# Fitting a minibinder to a bacterial RES domain protein

How does a small helical protein grip a surface where greasy side chains sit right beside charged ones? This site on a bacterial RES domain-containing protein mixes leucines and aromatic rings with acids and bases, so covering the former risks stripping water from the latter.

Target sequence: MPAFEVTPYHGRGIRIVEAQHRIATNRLAADAVDQALLEALADEVKPPLPDAARHLPWLLASPFRYGLGRPSRYRAADVRPGIFYASEDIETAVTETAYWRLVAFARSPGFVRPRTPTPMSAFSVAVDAPRSIDLTQEPQDRWTHPSDYRETQSLAARARTDEIAAIRAPSARRAGGINLAVLDPAALKPPPRPHSSWAYLATTDGLLATREMSGQAMRFSPANFGLPPFSPARPDDR

Starting minibinder, 79 residues: MKTRLEKFEELKKSFYKILKKLTSKEKIKFNKERLNTLSPVEKEDFAMAFDLWKNSGKYENPKEGFLDAYLKVIRGRFE

Modelled complex:
Amino acid sequence: MPAFEVTPYHGRGIRIVEAQHRIATNRLAADAVDQALLEALADEVKPPLPDAARHLPWLLASPFRYGLGRPSRYRAADVRPGIFYASEDIETAVTETAYWRLVAFARSPGFVRPRTPTPMSAFSVAVDAPRSIDLTQEPQDRWTHPSDYRETQSLAARARTDEIAAIRAPSARRAGGINLAVLDPAALKPPPRPHSSWAYLATTDGLLATREMSGQAMRFSPANFGLPPFSPARPDDR
Amino acid sequence: MKTRLEKFEELKKSFYKILKKLTSKEKIKFNKERLNTLSPVEKEDFAMAFDLWKNSGKYENPKEGFLDAYLKVIRGRFE
């Protein structure tokens, strides 16, 4: 990694996911046998979790277990382990997930855009990386291409061989936003902590993200991201 | 050449075949054999769908809940 200063990173990453509910009851009607069967089958095929992630709760560990066949900005499709992505502020985290939700609306086959809000939960987690690189001190163009990830994937491959635990990078989706790509699960310091609750509503031409118990709202359209406009939504449930 | 919708529907149908009912012992054996025919990517999708479903709190209809989780997982492959 000859081009980058390696420095420690200490901060918090914010990640937003669809709201998850833990139901204290495990009552699945007459389906307890089906749940046990599905768990046994999933266990047969579950990919390995890196040893450094085994102590992490599911919310933090899952990004390191999965991702095969699905590339991301800092990971080629066939590379393991996965990467934990987060943002340094909530607006960037919301913008990042809004982008992918708009892509899903445009590209996911056979889906009707939801007519009701999707509840979203943001959490934060401490990130303490003894070895990190900071791409925000570099010209942005190389690291922020909207869809061509070859430069960032090549960087991350070299970063892994140099035992870099985290990459601090400019967001390609929100000007001035900062993202974290956590390569080493040991850099995440549980517990994850609740940050904020949001609702994402598909609109005719985009997405509205509203923060619960707040007046804060963020609007997005495909044009905000250089994406083609939506095809007209079908109104029926099929 | 297969369209994106045709690929999606094939994955959905393959998932339903794994869930077909037999006796509990025969279900496990039959489904393990069917799992061996999946690609590494498809195996991950199945496992990720179970983790997502288990953590979703949507337990009232497990087949519908698991199907919903599976569709969320495979949606990302067509982005």

All structures and outcomes here are computed, and none has been checked by experiment. Every mutation is in the binder, and each mutant is compared with the working design, the best so far.

## D51K+S56Q

In helix 3, Asp51 forms a salt bridge with target Lys46, hydrogen-bonds to Tyr66 and touches Trp58, while Ser56 grazes target His21. What happens with lysine and glutamine there?

The mutant scores far below the starting design and cannot be reliably placed on the target. A positive charge facing Lys46 is the likely cause, though S56Q may contribute.

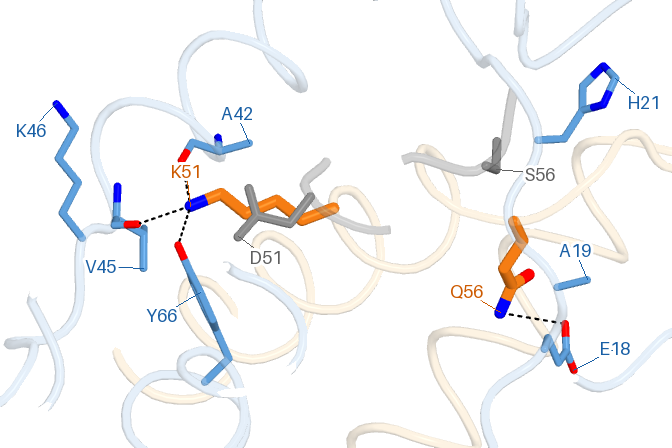
D51K+S56Q near target His21, Lys46 and Tyr66, with old side chains gray, new ones orange and target residues blue. Only one of the repeated predictions is pictured each time, with dashes for its possible hydrogen bonds; a bond that most other predictions lack is treated as absent in the text.

## S24N+K63R

Ser24 in helix 2 brushes target Val33, and Lys63 in helix 4 just reaches target Asp34. Do asparagine and arginine make a difference?

The ranking hardly moves, and neither is kept. Asn24 still brushes Val33, and Arg63 gains a salt bridge to Asp34, perhaps offset by the cost of displacing water.

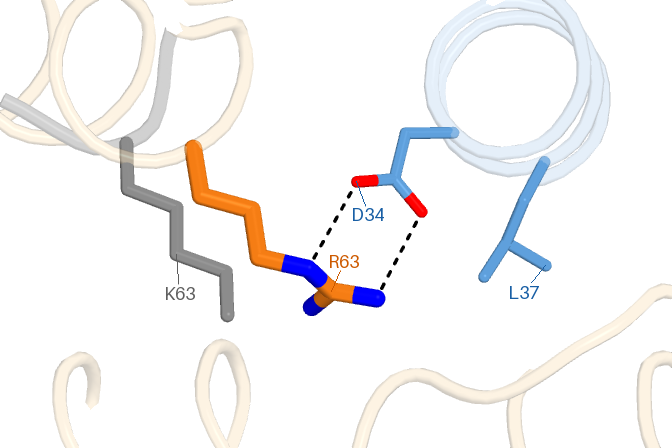
K63R beside target Asp34 and Leu37.

## N31I+K43M

Asn31 in helix 2 rests against target Leu41, and Lys43 in helix 3 against target Val45. How do nonpolar replacements fare beside these nonpolar partners?

They come out far behind in the prediction, with no dependable binding arrangement. The lost polar groups may matter, but there are no contacts to show how.

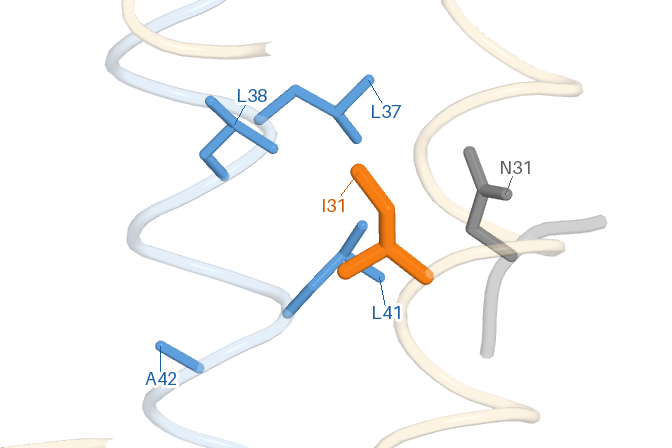
N31I, overlaid on the earlier pose, near target Leu37, Leu38 and Leu41.

## K43V+E79G

Lys43 meets target Val45, while the terminal Glu79 touches target Trp100 and Val103 and makes a backbone hydrogen bond with Arg107. What if both are shortened?

This mutant ranks far lower, and its placement is uncertain. Valine may lack reach and glycine may loosen the chain end; either could be responsible.

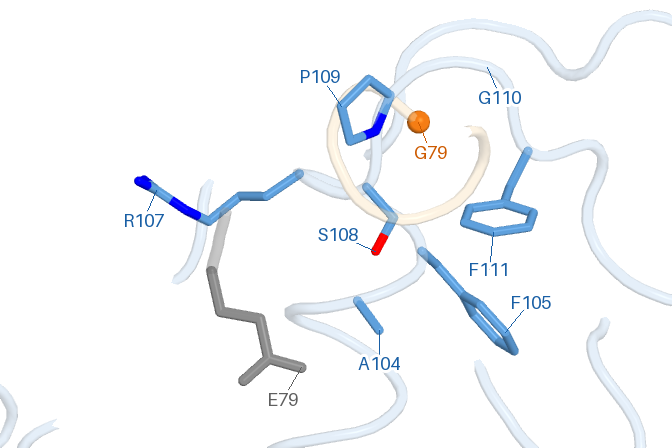
E79G, overlaid on the earlier pose, near target Arg107, Ser108 and Phe111.

## L52K+Y59K

Leu52 in helix 3 lies against target Trp58, and Tyr59 in the following loop against target Ile23. What do two lysines do here?

They score far above the start and give a new working design. Lys52 keeps the Trp58 contact and pairs with target Glu18, while Lys59 has no lasting partner. The binder shifts: its Ser24 hydrogen-bonds to target Asp34, and its Ile28 moves from target Leu37 to Asp34 and Leu38. Lysine plausibly suits position 52 by laying its carbon chain along the ring with its charge exposed, but Y59K could also drive the shift.

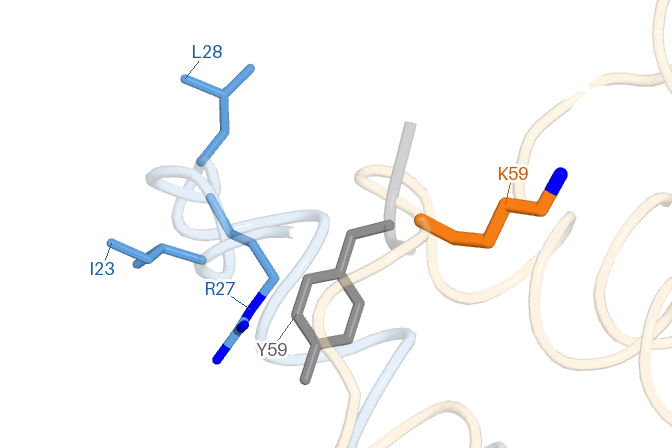
Y59K near target Ile23, Arg27 and Leu28.

## L5F+F66V

Leu5 in helix 1 skims target Gly110 and Phe111, and Phe66 in helix 4 covers target Leu38 and Leu41. What comes of adding one ring and removing another?

The pair falls far below the working design, with no trustworthy placement. Valine probably leaves a gap over the leucines, although Phe5 might also fit poorly.

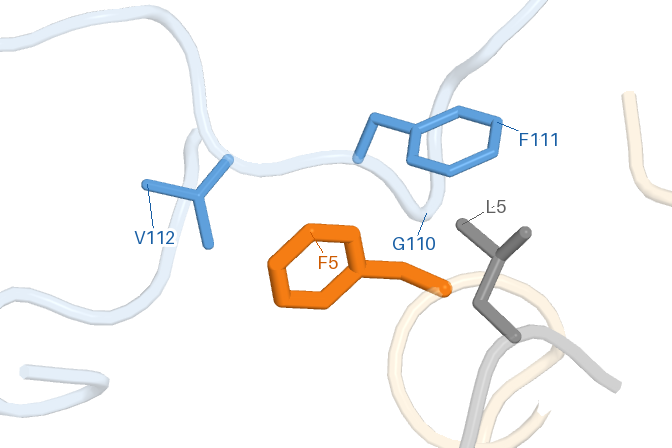
L5F beside target Gly110, Phe111 and Val112.

## L5R+M48E

Leu5 has only that light contact, and Met48 in helix 3 leans on target Tyr66. How does the interface take a charge at each?

The mutant ranks higher, and both mutations are carried forward. Arg5 hydrogen-bonds to the backbone of target Gly110 and lies against Phe111, while Glu48 still meets Tyr66. The new hydrogen bond may outweigh contacts lost with target Val45 and Gln20, though neither mutation is tested alone.

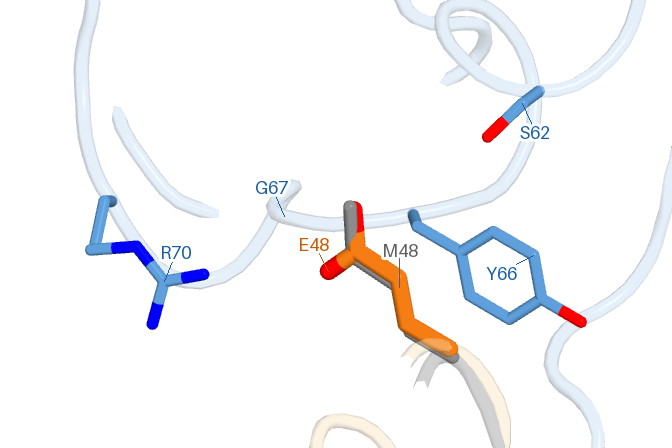
M48E near target Tyr66 and Arg70.

## T3V+K54Q

Thr3, near the binder's start, grazes target Asp236. Lys54 in helix 3 touches target Glu39 but sits near the like charge of Lys46. What do valine and a neutral glutamine change?

The two designs score about level, so the working design stands. Val3 has no stable partner, and Gln54 hydrogen-bonds to Glu39. Binder Glu48 gains a salt bridge to target Arg70 as binder Asp51 loses its own to Lys46, so the changes may cancel.

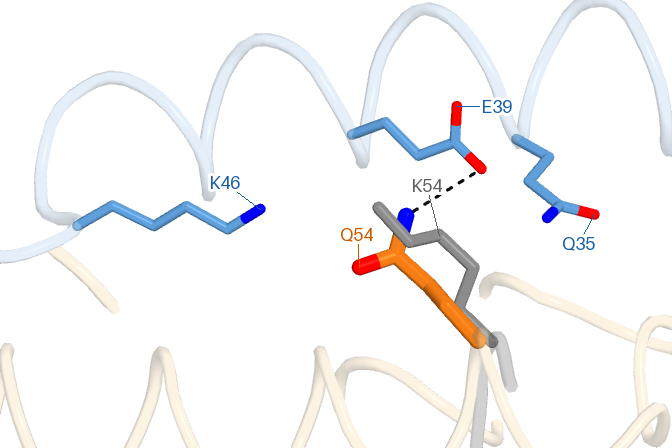
K54Q among target Gln35, Glu39 and Lys46.

## F8L+E48Q+K52G+R75A

Phe8 in helix 1 has no regular partner, while Glu48, Lys52 and helix 4's Arg75 touch target Tyr66, Trp58 and Phe111, respectively. What follows from changing all four?

The result is far behind in the prediction. Gln48 keeps Tyr66, but Gly52 only skims Trp58 and Gln20, Leu8 and Ala75 hold nothing, and the binder shifts. Lost packing and a helix-weakening glycine are plausible causes.

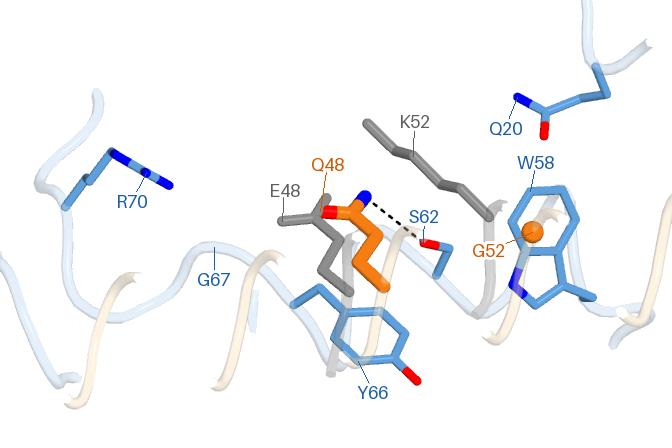
E48Q+K52G near target Trp58, Tyr66 and Arg70.

## K43R+K52I

Lys43 contacts target Val45, and Lys52 target Trp58. How do arginine and isoleucine compare?

The mutant ranks far lower. Both contacts survive, yet the binder moves: its Ser24 releases target Asp34 and its Ile28 returns to target Leu37. This resembles the arrangement with Leu52, suggesting that Lys52 helps position the whole binder.

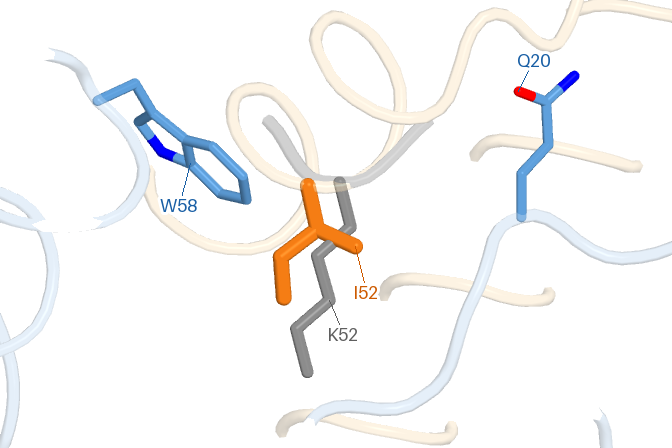
K52I beside target Gln20 and Trp58.

## F8Y+K52I

Suppose isoleucine again replaces Lys52 against target Trp58, while the unengaged Phe8 becomes tyrosine. Where does this pairing land?

It scores far below the working design. Tyr8 reaches target Phe111, but Ile52 scarcely meets Trp58, and helix 2 slips the same way. As the shared mutation, K52I is the likely cause.

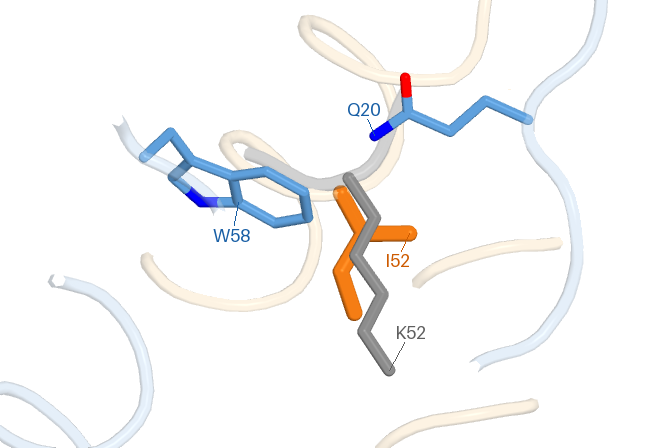
K52I with target Gln20 and Trp58.

## N31W+N55V

Asn31 now lightly touches target Leu38, and Asn55 in helix 3 sits against target Trp58. What do tryptophan and valine bring?

This mutant comes out behind in the prediction. Both new side chains contact those same partners, but the binder shifts toward target Arg27 and Leu28, and its Phe50 leaves Leu38. The bulky tryptophan may force that move.

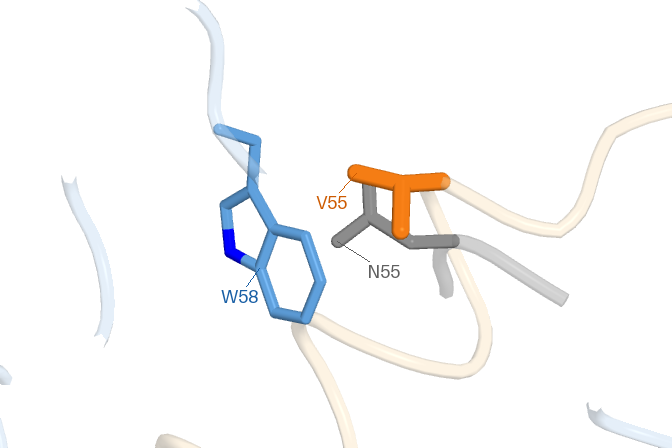
N55V beside target Trp58.

## F8Y+V41I+K54V+N55H

Phe8 and helix 3's Val41 lack steady partners. Lys54 touches target Glu39 near Lys46, and Asn55 touches target Trp58. How do these four mutations add up?

Together they score above the working design and replace it. Tyr8 meets target Phe111, Ile41 brushes target Leu68 and Gly69, and Val54 and His55 keep the old partners. Added aromatic contact and less charge repulsion may both help, though removing that charge in T3V+K54Q brings no net gain.

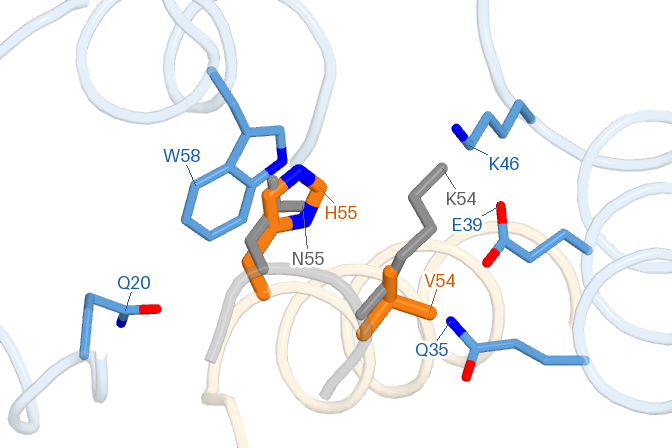
K54V+N55H near target Glu39, Lys46 and Trp58.

## T23N+G65A

Neither Thr23, in a loop, nor Gly65, in helix 4, consistently touches the target. Does changing them matter?

The mutant ranks far lower. Neither new residue engages the target, so the contacts offer no explanation; an effect on the binder's own fold is possible.

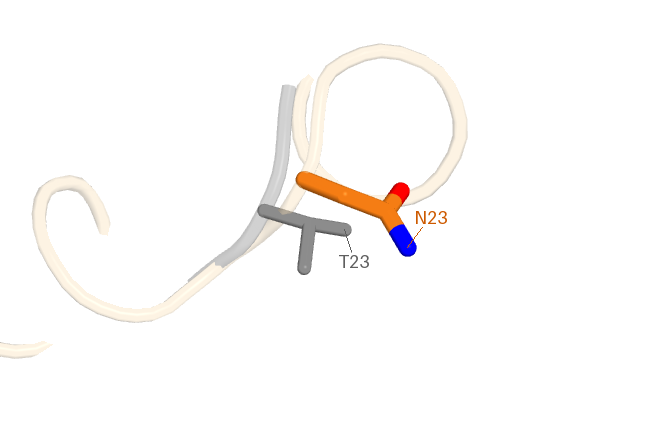
T23N, with no target residue close enough to draw.

## I41E+A49L+V54K+H55N

Along helix 3, Ile41 brushes target Leu68 and Gly69, Ala49 has no partner, and Val54 and His55 touch target Glu39 and Trp58. What if the first two change and the last two revert?

The mutant scores below the working design. Glu41 forms a salt bridge with target Arg70, Leu49 stays unengaged, Asn55 keeps Trp58, and Lys54 again approaches target Lys46. Renewed repulsion may contribute, but the four effects cannot be separated.

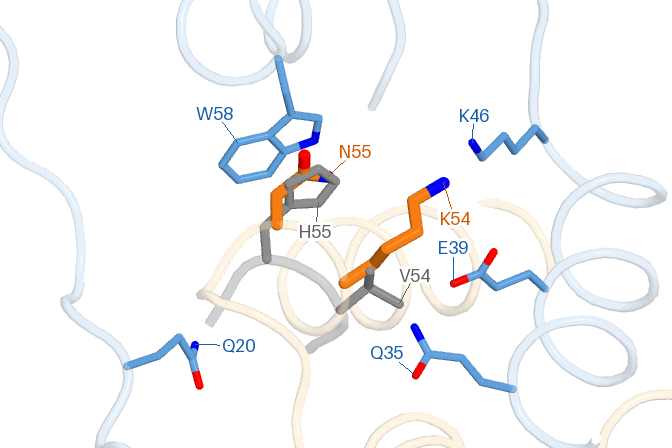
V54K+H55N near target Glu39, Lys46 and Trp58.

## L5R+F8Y+V41I+M48E+L52K+K54V+N55H+Y59K

The best design overall carries these mutations. It ranks far higher than the start, and its interface is predicted with confidence.

Final sequence: MKTRREKYEELKKSFYKILKKLTSKEKIKFNKERLNTLSPIEKEDFAEAFDKWVHSGKKENPKEGFLDAYLKVIRGRFE

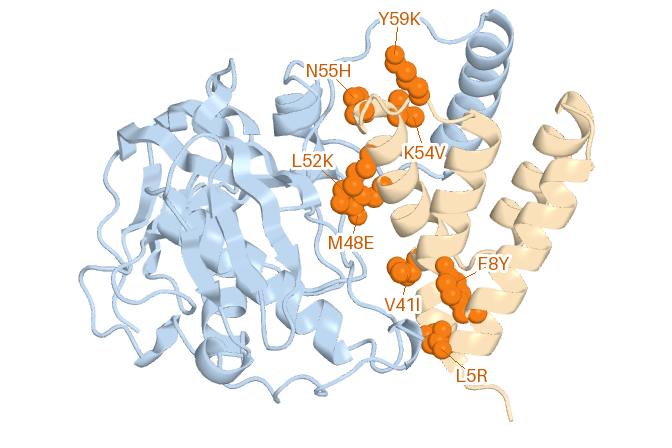
The final complex, with the target pale blue, the binder pale orange and side chains changed from the start as orange spheres.

So what does this target want? The predictions favor a helix 3 with matched charges: binder Asp51 against target Lys46, Glu44 against Arg80, and Asp45 and Glu48 against Arg70. They also favor nonpolar cover for target Leu38, Leu41 and Ala42, supplied by binder Ile28, Leu35, Phe46, Phe50 and Phe66.

Beside target Trp58, the preferred residue at binder position 52 is lysine, even though its early salt bridge to Glu18 does not persist. Binder Val54 and His55 accompany it, while Arg5 and Tyr8 meet target Phe111, though each is supported only in combination.

The predictions disfavor mutants that reverse the binder's charge at 51, put isoleucine or glycine at 52, shrink Phe66, replace Lys43 or carry T23N+G65A. No mutation is tested singly, and an added contact is best judged by what happens to the rest of the modeled interface.